Our target is an archaeal DUF192 domain-containing protein.

Target sequence: MAMIQNITKKKHLIKNVKYCNSFISKSLGAMFKRRVDKAYVFPLDFESKYAATIHMMFVFTPLVVLWLNSERVVIDKVLAKPWHVYAPSEPARWVIELPPKHVDHVEIGDYLEFL

Starting nanobody, numbered sequentially along the chain: EVQLVESGGGLVQAGGSLRLFCAASGFTVRGKNIAWLRQAPGKRREWVALIGGDGSIYYADSVKDRFTISRDNAKNTVSLQMNSLKPEDTAIYFCARFVGRFFDLWGQGTQVTVSS

Modelled complex:
Amino acid sequence: MAMIQNITKKKHLIKNVKYCNSFISKSLGAMFKRRVDKAYVFPLDFESKYAATIHMMFVFTPLVVLWLNSERVVIDKVLAKPWHVYAPSEPARWVIELPPKHVDHVEIGDYLEFL
Amino acid sequence: EVQLVESGGGLVQAGGSLRLFCAASGFTVRGKNIAWLRQAPGKRREWVALIGGDGSIYYADSVKDRFTISRDNAKNTVSLQMNSLKPEDTAIYFCARFVGRFFDLWGQGTQVTVSS
Repeated sequence: MAMIQNITKKKHLIKNVKYCNSFISKSLGAMFKRRVDKAYVFPLDFESKYAATIHMMFVFTPLVVLWLNSERVVIDKVLAKPWHVYAPSEPARWVIELPPKHVDHVEIGDYLEFL
Repeated sequence: EVQLVESGGGLVQAGGSLRLFCAASGFTVRGKNIAWLRQAPGKRREWVALIGGDGSIYYADSVKDRFTISRDNAKNTVSLQMNSLKPEDTAIYFCARFVGRFFDLWGQGTQVTVSS
């Protein structure tokens, strides 16, 4: 699926989505991008706080970072700054990066669909 | 097997210094991205210092000019020299390796306690 929907708010969130598999994409997500206009979805192998810790090194713009549990419910959200590291408050199965304009379009507790 | 093991933690008075070591086994630290992070009770884990595989070095603002990260390829270690320690530096300190955007190997952590 090439978009993310906020089911809880009954809205389309973003239609330009890249799925970043840990083995295939070797994806850097938004690293080294001059402009970020898509979402990046990072699946993790299991729910974890430690494995879900994401860094913003070489990311040149703020991004909305969401952590989701296995049920695809948002369990944490930050407006992440370049050159910082963020860990979720609860174990996460998914990490999603969004352009900063979406900071108010998703809240903790929202259920998202993106598979 | 691949692991990172931290050492050098302990109790120190404010204004003191401490040196932490991160020893790698099962891989060489040369060319790897290694970071130090810390977690104080009741707080989120936060980044402290990073040494990139290319030798680039970065510090969190809260420790800049007080902490120094270095890599010793001969001993297969990364170390963190911590000077002018403050009570707010009290935390469990972790070293970790990262690839891409995420950390794929964590040590178990070493406690640093700074008393006033």

The structures and binding effects we discuss may be plausible, but all are computed, not measured.

## Step 1: Leucine at 103

We begin in the binder's CDR3 loop with phenylalanine 103 to leucine, a mutation that is expected to hurt. The phenylalanine rests against the target's Thr53, His55 and Val85. Leucine still reaches the latter two and makes a backbone hydrogen bond with Thr53, but it stops packing against that threonine, and binder Arg101 loses its packing against target His55. A flat ring probably covers this surface better. The starting design remains the template, our best design so far and the basis for the next step.

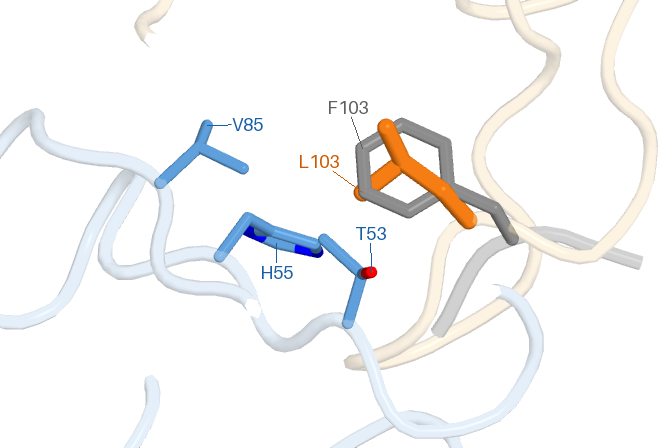
Phenylalanine 103 to leucine, with the old side chain in gray, the new one in orange, and target Thr53, His55 and Val85 in blue. These views use one predicted model apiece and draw its polar contacts as dashes; the description keeps to bonds found in a majority of the models.

## Step 2: Glutamate at 58

Over in CDR2, tyrosine 58 to glutamate is predicted to be neutral. The tyrosine leans on target Trp83, whereas glutamate finds no steady partner. Meanwhile, binder Arg101 gains a backbone hydrogen bond with target Ser27 and loses its packing against His55. The aromatic contact seems dispensable here, but with nothing gained we keep the template.

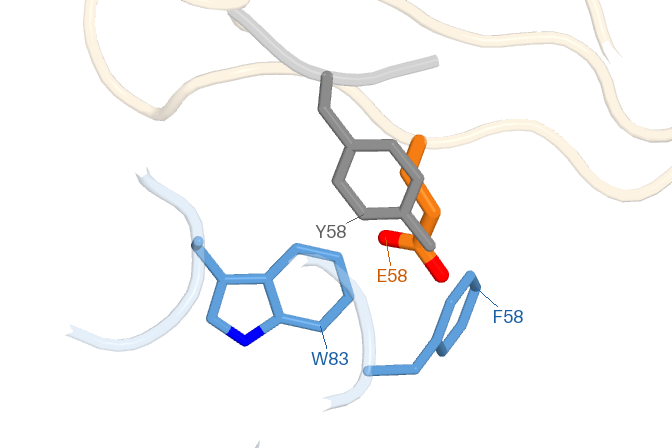
Tyrosine 58 to glutamate, beside target Phe58 and Trp83.

## Step 3: Serine at 102

With phenylalanine 102 to serine, the modelled interface deteriorates sharply. The ring sits among the target's Phe42, Ala52, Ile54 and Val95, a hydrophobic pocket that a small, polar serine would presumably leave unfilled. The mutant cannot be placed reliably on the target, so that remains an inference.

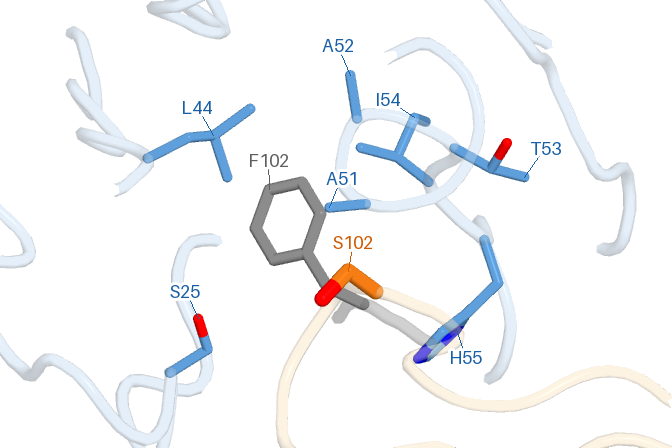
Phenylalanine 102 to serine, with target residues including Ala52, Thr53 and Ile54.

## Step 4: Asparagine at 101

Next door, arginine 101 to asparagine is disfavored by the calculation. The arginine runs along the target's Leu28, Met31, Phe42, Ile54 and His55, hydrogen-bonds to the backbones of Leu28 and His55, and forms a salt bridge with Glu97. Asparagine may be too short to reach these polar partners, though we have no trustworthy arrangement of the mutant to inspect.

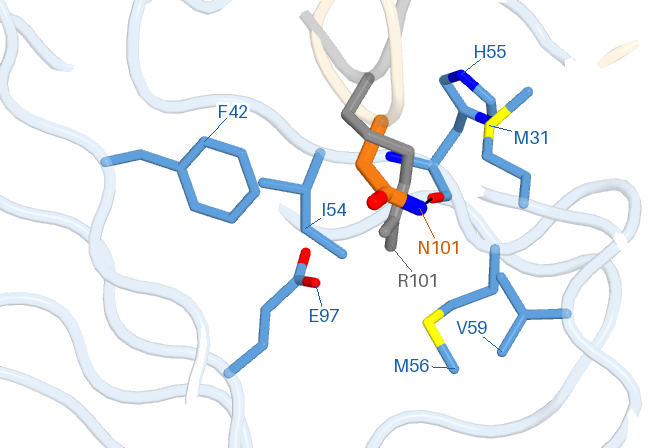
Arginine 101 to asparagine, near target Met31, His55 and Glu97.

## Step 5: Leucine at 98

Still in CDR3, phenylalanine 98 to leucine is predicted to be beneficial. Both side chains lie against target His55, so the contacts do not explain the gain. Perhaps the smaller residue fits more comfortably beside the histidine. Leu98 becomes part of the template.

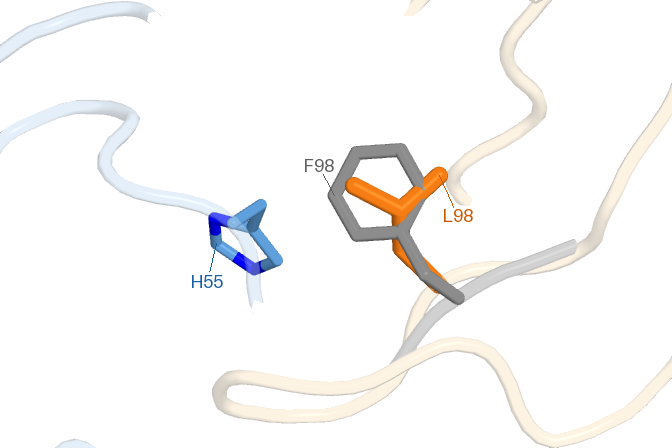
Phenylalanine 98 to leucine, next to target His55.

## Step 6: Aspartate at 103

Phenylalanine 103 to aspartate is predicted to destabilize the complex severely. The ring that covers target Thr53, His55 and Val85 is gone, and no dependable binding geometry emerges. Stripping water from a carboxylate is costly, and this patch probably offers little in return. We keep phenylalanine.

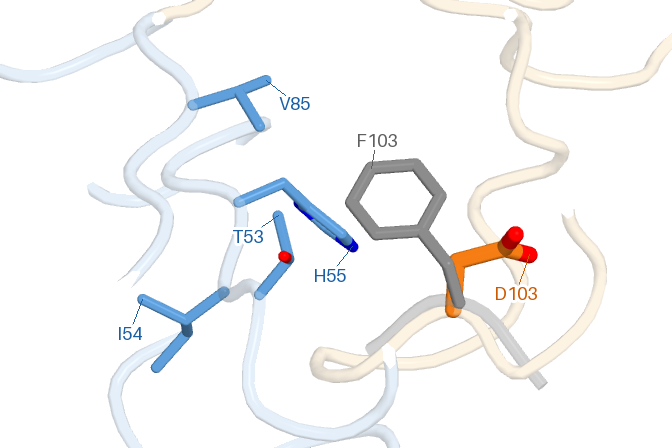
Phenylalanine 103 to aspartate, with target Thr53, Ile54, His55 and Val85.

## Step 7: Tyrosine at 103

Now consider phenylalanine 103 to tyrosine, which is strongly disfavored by the calculation. We add only a hydroxyl to the ring facing target Thr53, His55 and Val85, yet the binder's placement becomes uncertain. The site may lack either room or a hydrogen-bonding partner for that group. The template stands.

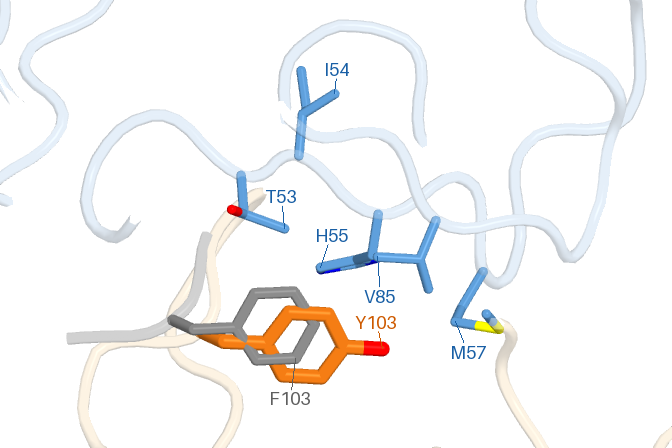
Phenylalanine 103 to tyrosine, among target Thr53, His55, Met57 and Val85.

## Step 8: Tyrosine at 101, serine at 102

Together, arginine 101 to tyrosine and phenylalanine 102 to serine are expected to hurt a great deal. The pair removes both the salt bridge to target Glu97 and the ring in the neighboring hydrophobic pocket, and the complex can no longer be modelled with confidence. Serine alone is already very unfavorable in step 3, so we cannot say what tyrosine contributes. Neither mutation is kept.

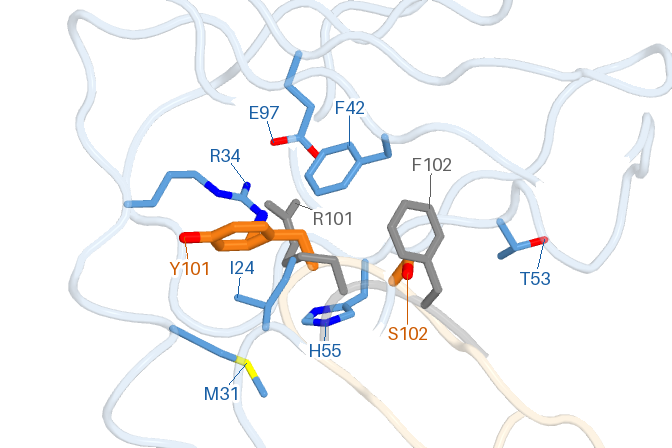
Arginine 101 to tyrosine and phenylalanine 102 to serine, with target Met31, Phe42, His55 and Glu97.

## Step 9: Tryptophan at 103

Changing phenylalanine 103 to tryptophan is predicted to be deleterious. The larger ring retains target Thr53, His55 and Val85 and even reaches Met57, but Arg45 in the binder's framework loses touch with target Tyr50. One reading is that the extra bulk shifts the binder, buying a local contact at a cost elsewhere. Phe103 stays.

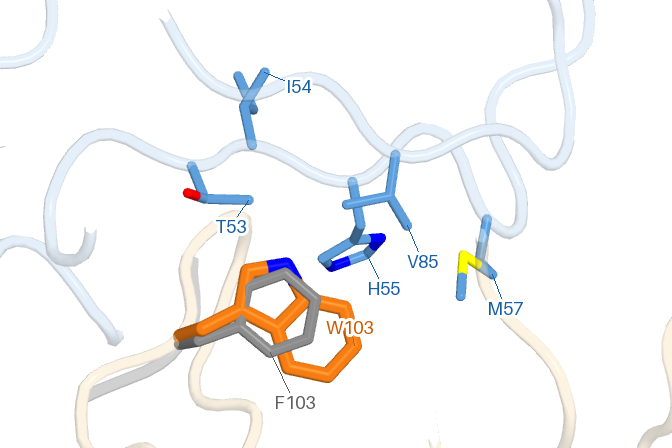
Phenylalanine 103 to tryptophan, against target Thr53, His55, Met57 and Val85.

## Step 10: Phenylalanine at 52, glutamine at 101

When glycine 52 to phenylalanine, in CDR2, accompanies arginine 101 to glutamine, the modelled interface improves. Glycine has no steady target contact, while the new ring meets target Phe58. Glutamine replaces the salt bridge to target Glu97 with a hydrogen bond, preserves the bonds to the His55 backbone and adds one to the Ala30 backbone. It stays against target Met31 and Ile54 but gives up Leu28 and Phe42. Binder Val99 also switches from target Ser25 to Lys26.

This step alone cannot divide the credit. Both mutations enter the template.

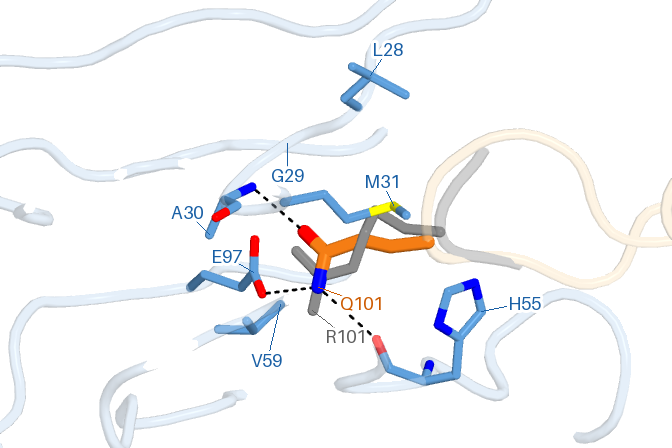
Arginine 101 to glutamine, with target Ala30, Met31, His55 and Glu97.

## Step 11: Tyrosine at 103 on the new template

In this background, phenylalanine 103 to tyrosine is predicted to be highly deleterious. Tyrosine holds on to target Thr53 and Val85 but loses His55. Binder Trp47 also loses a hydrogen bond to the backbone of target Trp83, and binder Val99 leaves target Lys26, although binder Asp104 picks up target Phe23. The hydroxyl appears to disturb how the whole binder sits, and we retain phenylalanine.

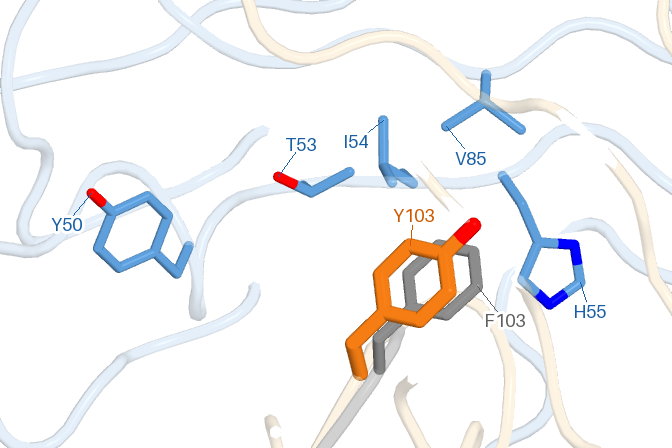
Phenylalanine 103 to tyrosine, near target Tyr50, Thr53, His55 and Val85.

## Step 12: Arginine at 101

The reversal, glutamine 101 to arginine, is expected to make little difference. Arginine recovers target Leu28, Phe42 and the Glu97 salt bridge. Elsewhere there are gains, including a salt bridge from binder Arg44 to target Asp76, and losses, including the bond from binder Trp47 to target Trp83.

This comparison helps us read step 10. With binder Phe52 present, arginine and glutamine fare about equally, so that ring is the likely source of the earlier gain. The template keeps Gln101.

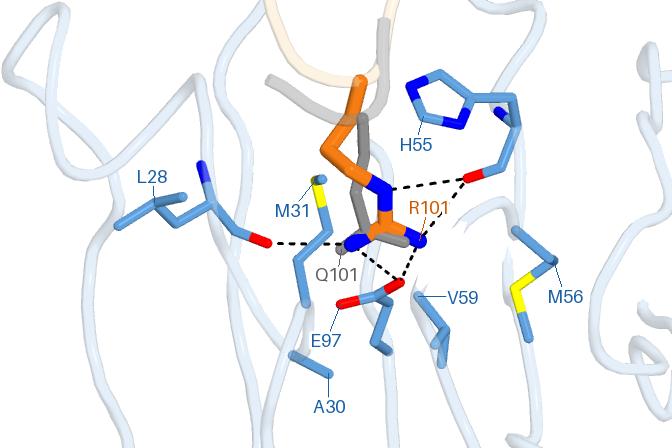
Glutamine 101 to arginine, alongside target Leu28, Met31, His55 and Glu97.

## Step 13: Tryptophan at 102

The calculation disfavors phenylalanine 102 to tryptophan. Both rings touch the target's Phe42, Ala52, Thr53, Ile54 and Val95, so the contacts leave the result unexplained. The bulkier indole may be an awkward fit, and it is not carried forward.

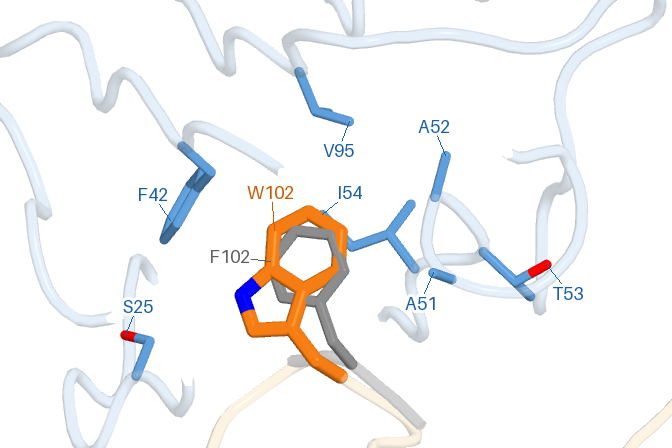
Phenylalanine 102 to tryptophan, amid target Phe42, Ala52, Ile54 and Val95.

## Step 14: Histidine at 50, tyrosine at 102

Leucine 50 to histidine, combined with phenylalanine 102 to tyrosine, is predicted to destabilize the complex greatly. In CDR2, leucine rests on target Met57, whereas histidine only grazes it and His55. Tyrosine keeps target Phe42, Ile54 and Val95 but loses Ala52 and Thr53. Among other shifts, binder Gln101 trades target Ile54 for Val59, and binder Trp47 loses its bond to target Trp83.

Both mutations bring polar groups to largely nonpolar contacts, and either or both could be responsible. We keep neither.

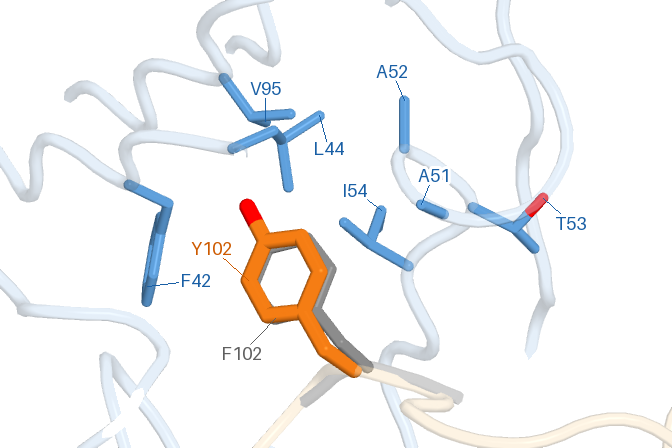
Phenylalanine 102 to tyrosine, with target Phe42, Ala52, Thr53, Ile54 and Val95.

## Step 15: Glutamine at 102

Phenylalanine 102 to glutamine is predicted to be roughly neutral. Of the ring's partners, only target Phe42 remains. Binder Gln101, however, gains packing against target Ala30 and Phe42, while binder Val99 leaves target Lys26. The neighboring glutamine may compensate, though the contacts do not fully explain this tolerance. An aromatic ring is apparently not essential here in this template, but Phe102 stays.

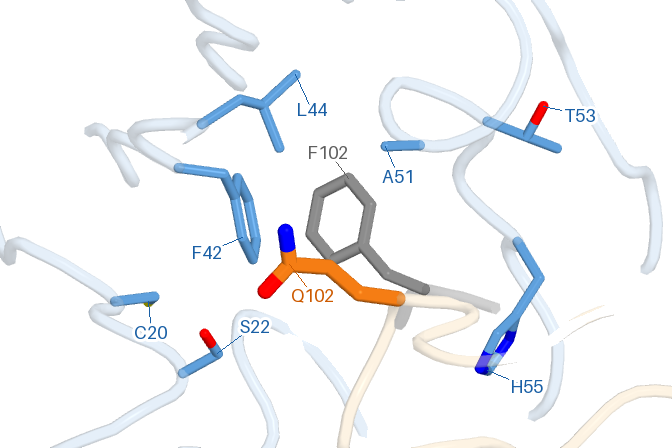
Phenylalanine 102 to glutamine, near target Phe42, Leu44 and Thr53.

## Step 16: Glutamate at 101

On changing glutamine 101 to glutamate, the modelled interface deteriorates. The two have nearly the same shape, and glutamate still touches target Met31 and bonds with the Ala30 and His55 backbones. But the hydrogen bond to target Glu97 gives way to two negative charges close together, so repulsion is the likely cause. Packing against target Ile54 also disappears, and binder Phe102 loses target Thr53. Glutamine remains.

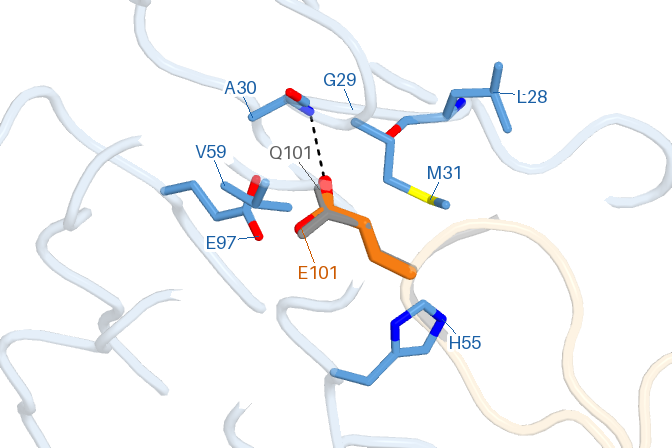
Glutamine 101 to glutamate, beside target Gly29, Ala30, Met31 and Glu97.

## Step 17: Phenylalanine at 50

Leucine 50 to phenylalanine is predicted to stabilize the complex. Where leucine touches only target Met57, the ring spans both Met57 and His55. Binder Phe52 and Tyr58 now close on that methionine too, although binder Leu37 loses target Val85. Methionine's polarizable sulfur pairs well with aromatic rings, which plausibly accounts for the gain. Phe50 joins the template.

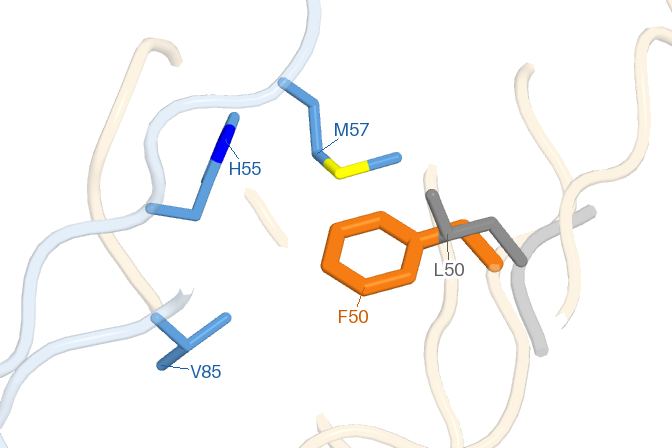
Leucine 50 to phenylalanine, with target His55, Met57 and Val85.

## What the predictions favor

Our best design carries leucine 50 to phenylalanine, glycine 52 to phenylalanine, phenylalanine 98 to leucine and arginine 101 to glutamine. The calculation favors it by a wide margin over the start and models its interface with confidence.

Final sequence: EVQLVESGGGLVQAGGSLRLFCAASGFTVRGKNIAWLRQAPGKRREWVAFIFGDGSIYYADSVKDRFTISRDNAKNTVSLQMNSLKPEDTAIYFCARLVGQFFDLWGQGTQVTVSS

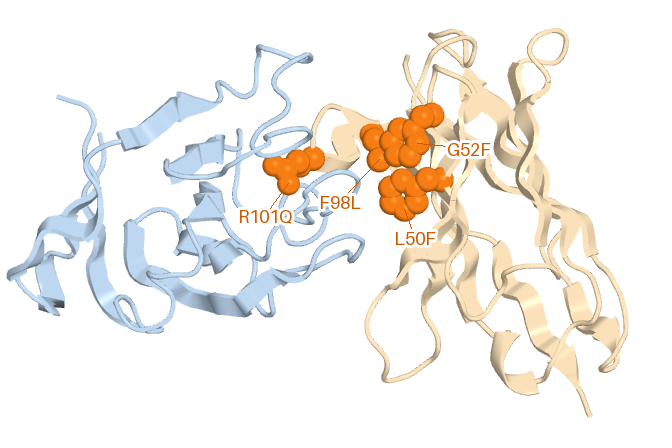
The whole final complex, with the target in pale blue, the binder in pale orange and the side chains that differ from the start as orange spheres.

So what does this target want? The predictions favor a CDR3 that hydrogen-bonds to target His55 through the backbone of binder residues 100 and 101. Position 101 calls for a long hydrogen-bond donor that can reach target Glu97, either glutamine or arginine. Asparagine seems too short, and glutamate brings a clashing charge.

Binder position 103 looks the most demanding: phenylalanine, over target Thr53, His55 and Val85, outperforms every replacement tried, especially aspartate and tyrosine. At 102, phenylalanine suits the pocket around target Phe42, Ile54 and Val95. Glutamine is tolerated there in the template tested, while serine and tryptophan are best avoided. At 98, leucine is preferred to phenylalanine.

In CDR2, the predictions favor aromatic rings at 50 and 52, gathered around target Met57 and Phe58. Binder Tyr58 joins them, though it appears dispensable in the starting design. The framework completes the modelled interface, with binder Trp47 on target Met57, Val85 and Trp83, and binder Arg45 and Trp106 on target Tyr50. No step mutates these framework residues, so their preferences remain open.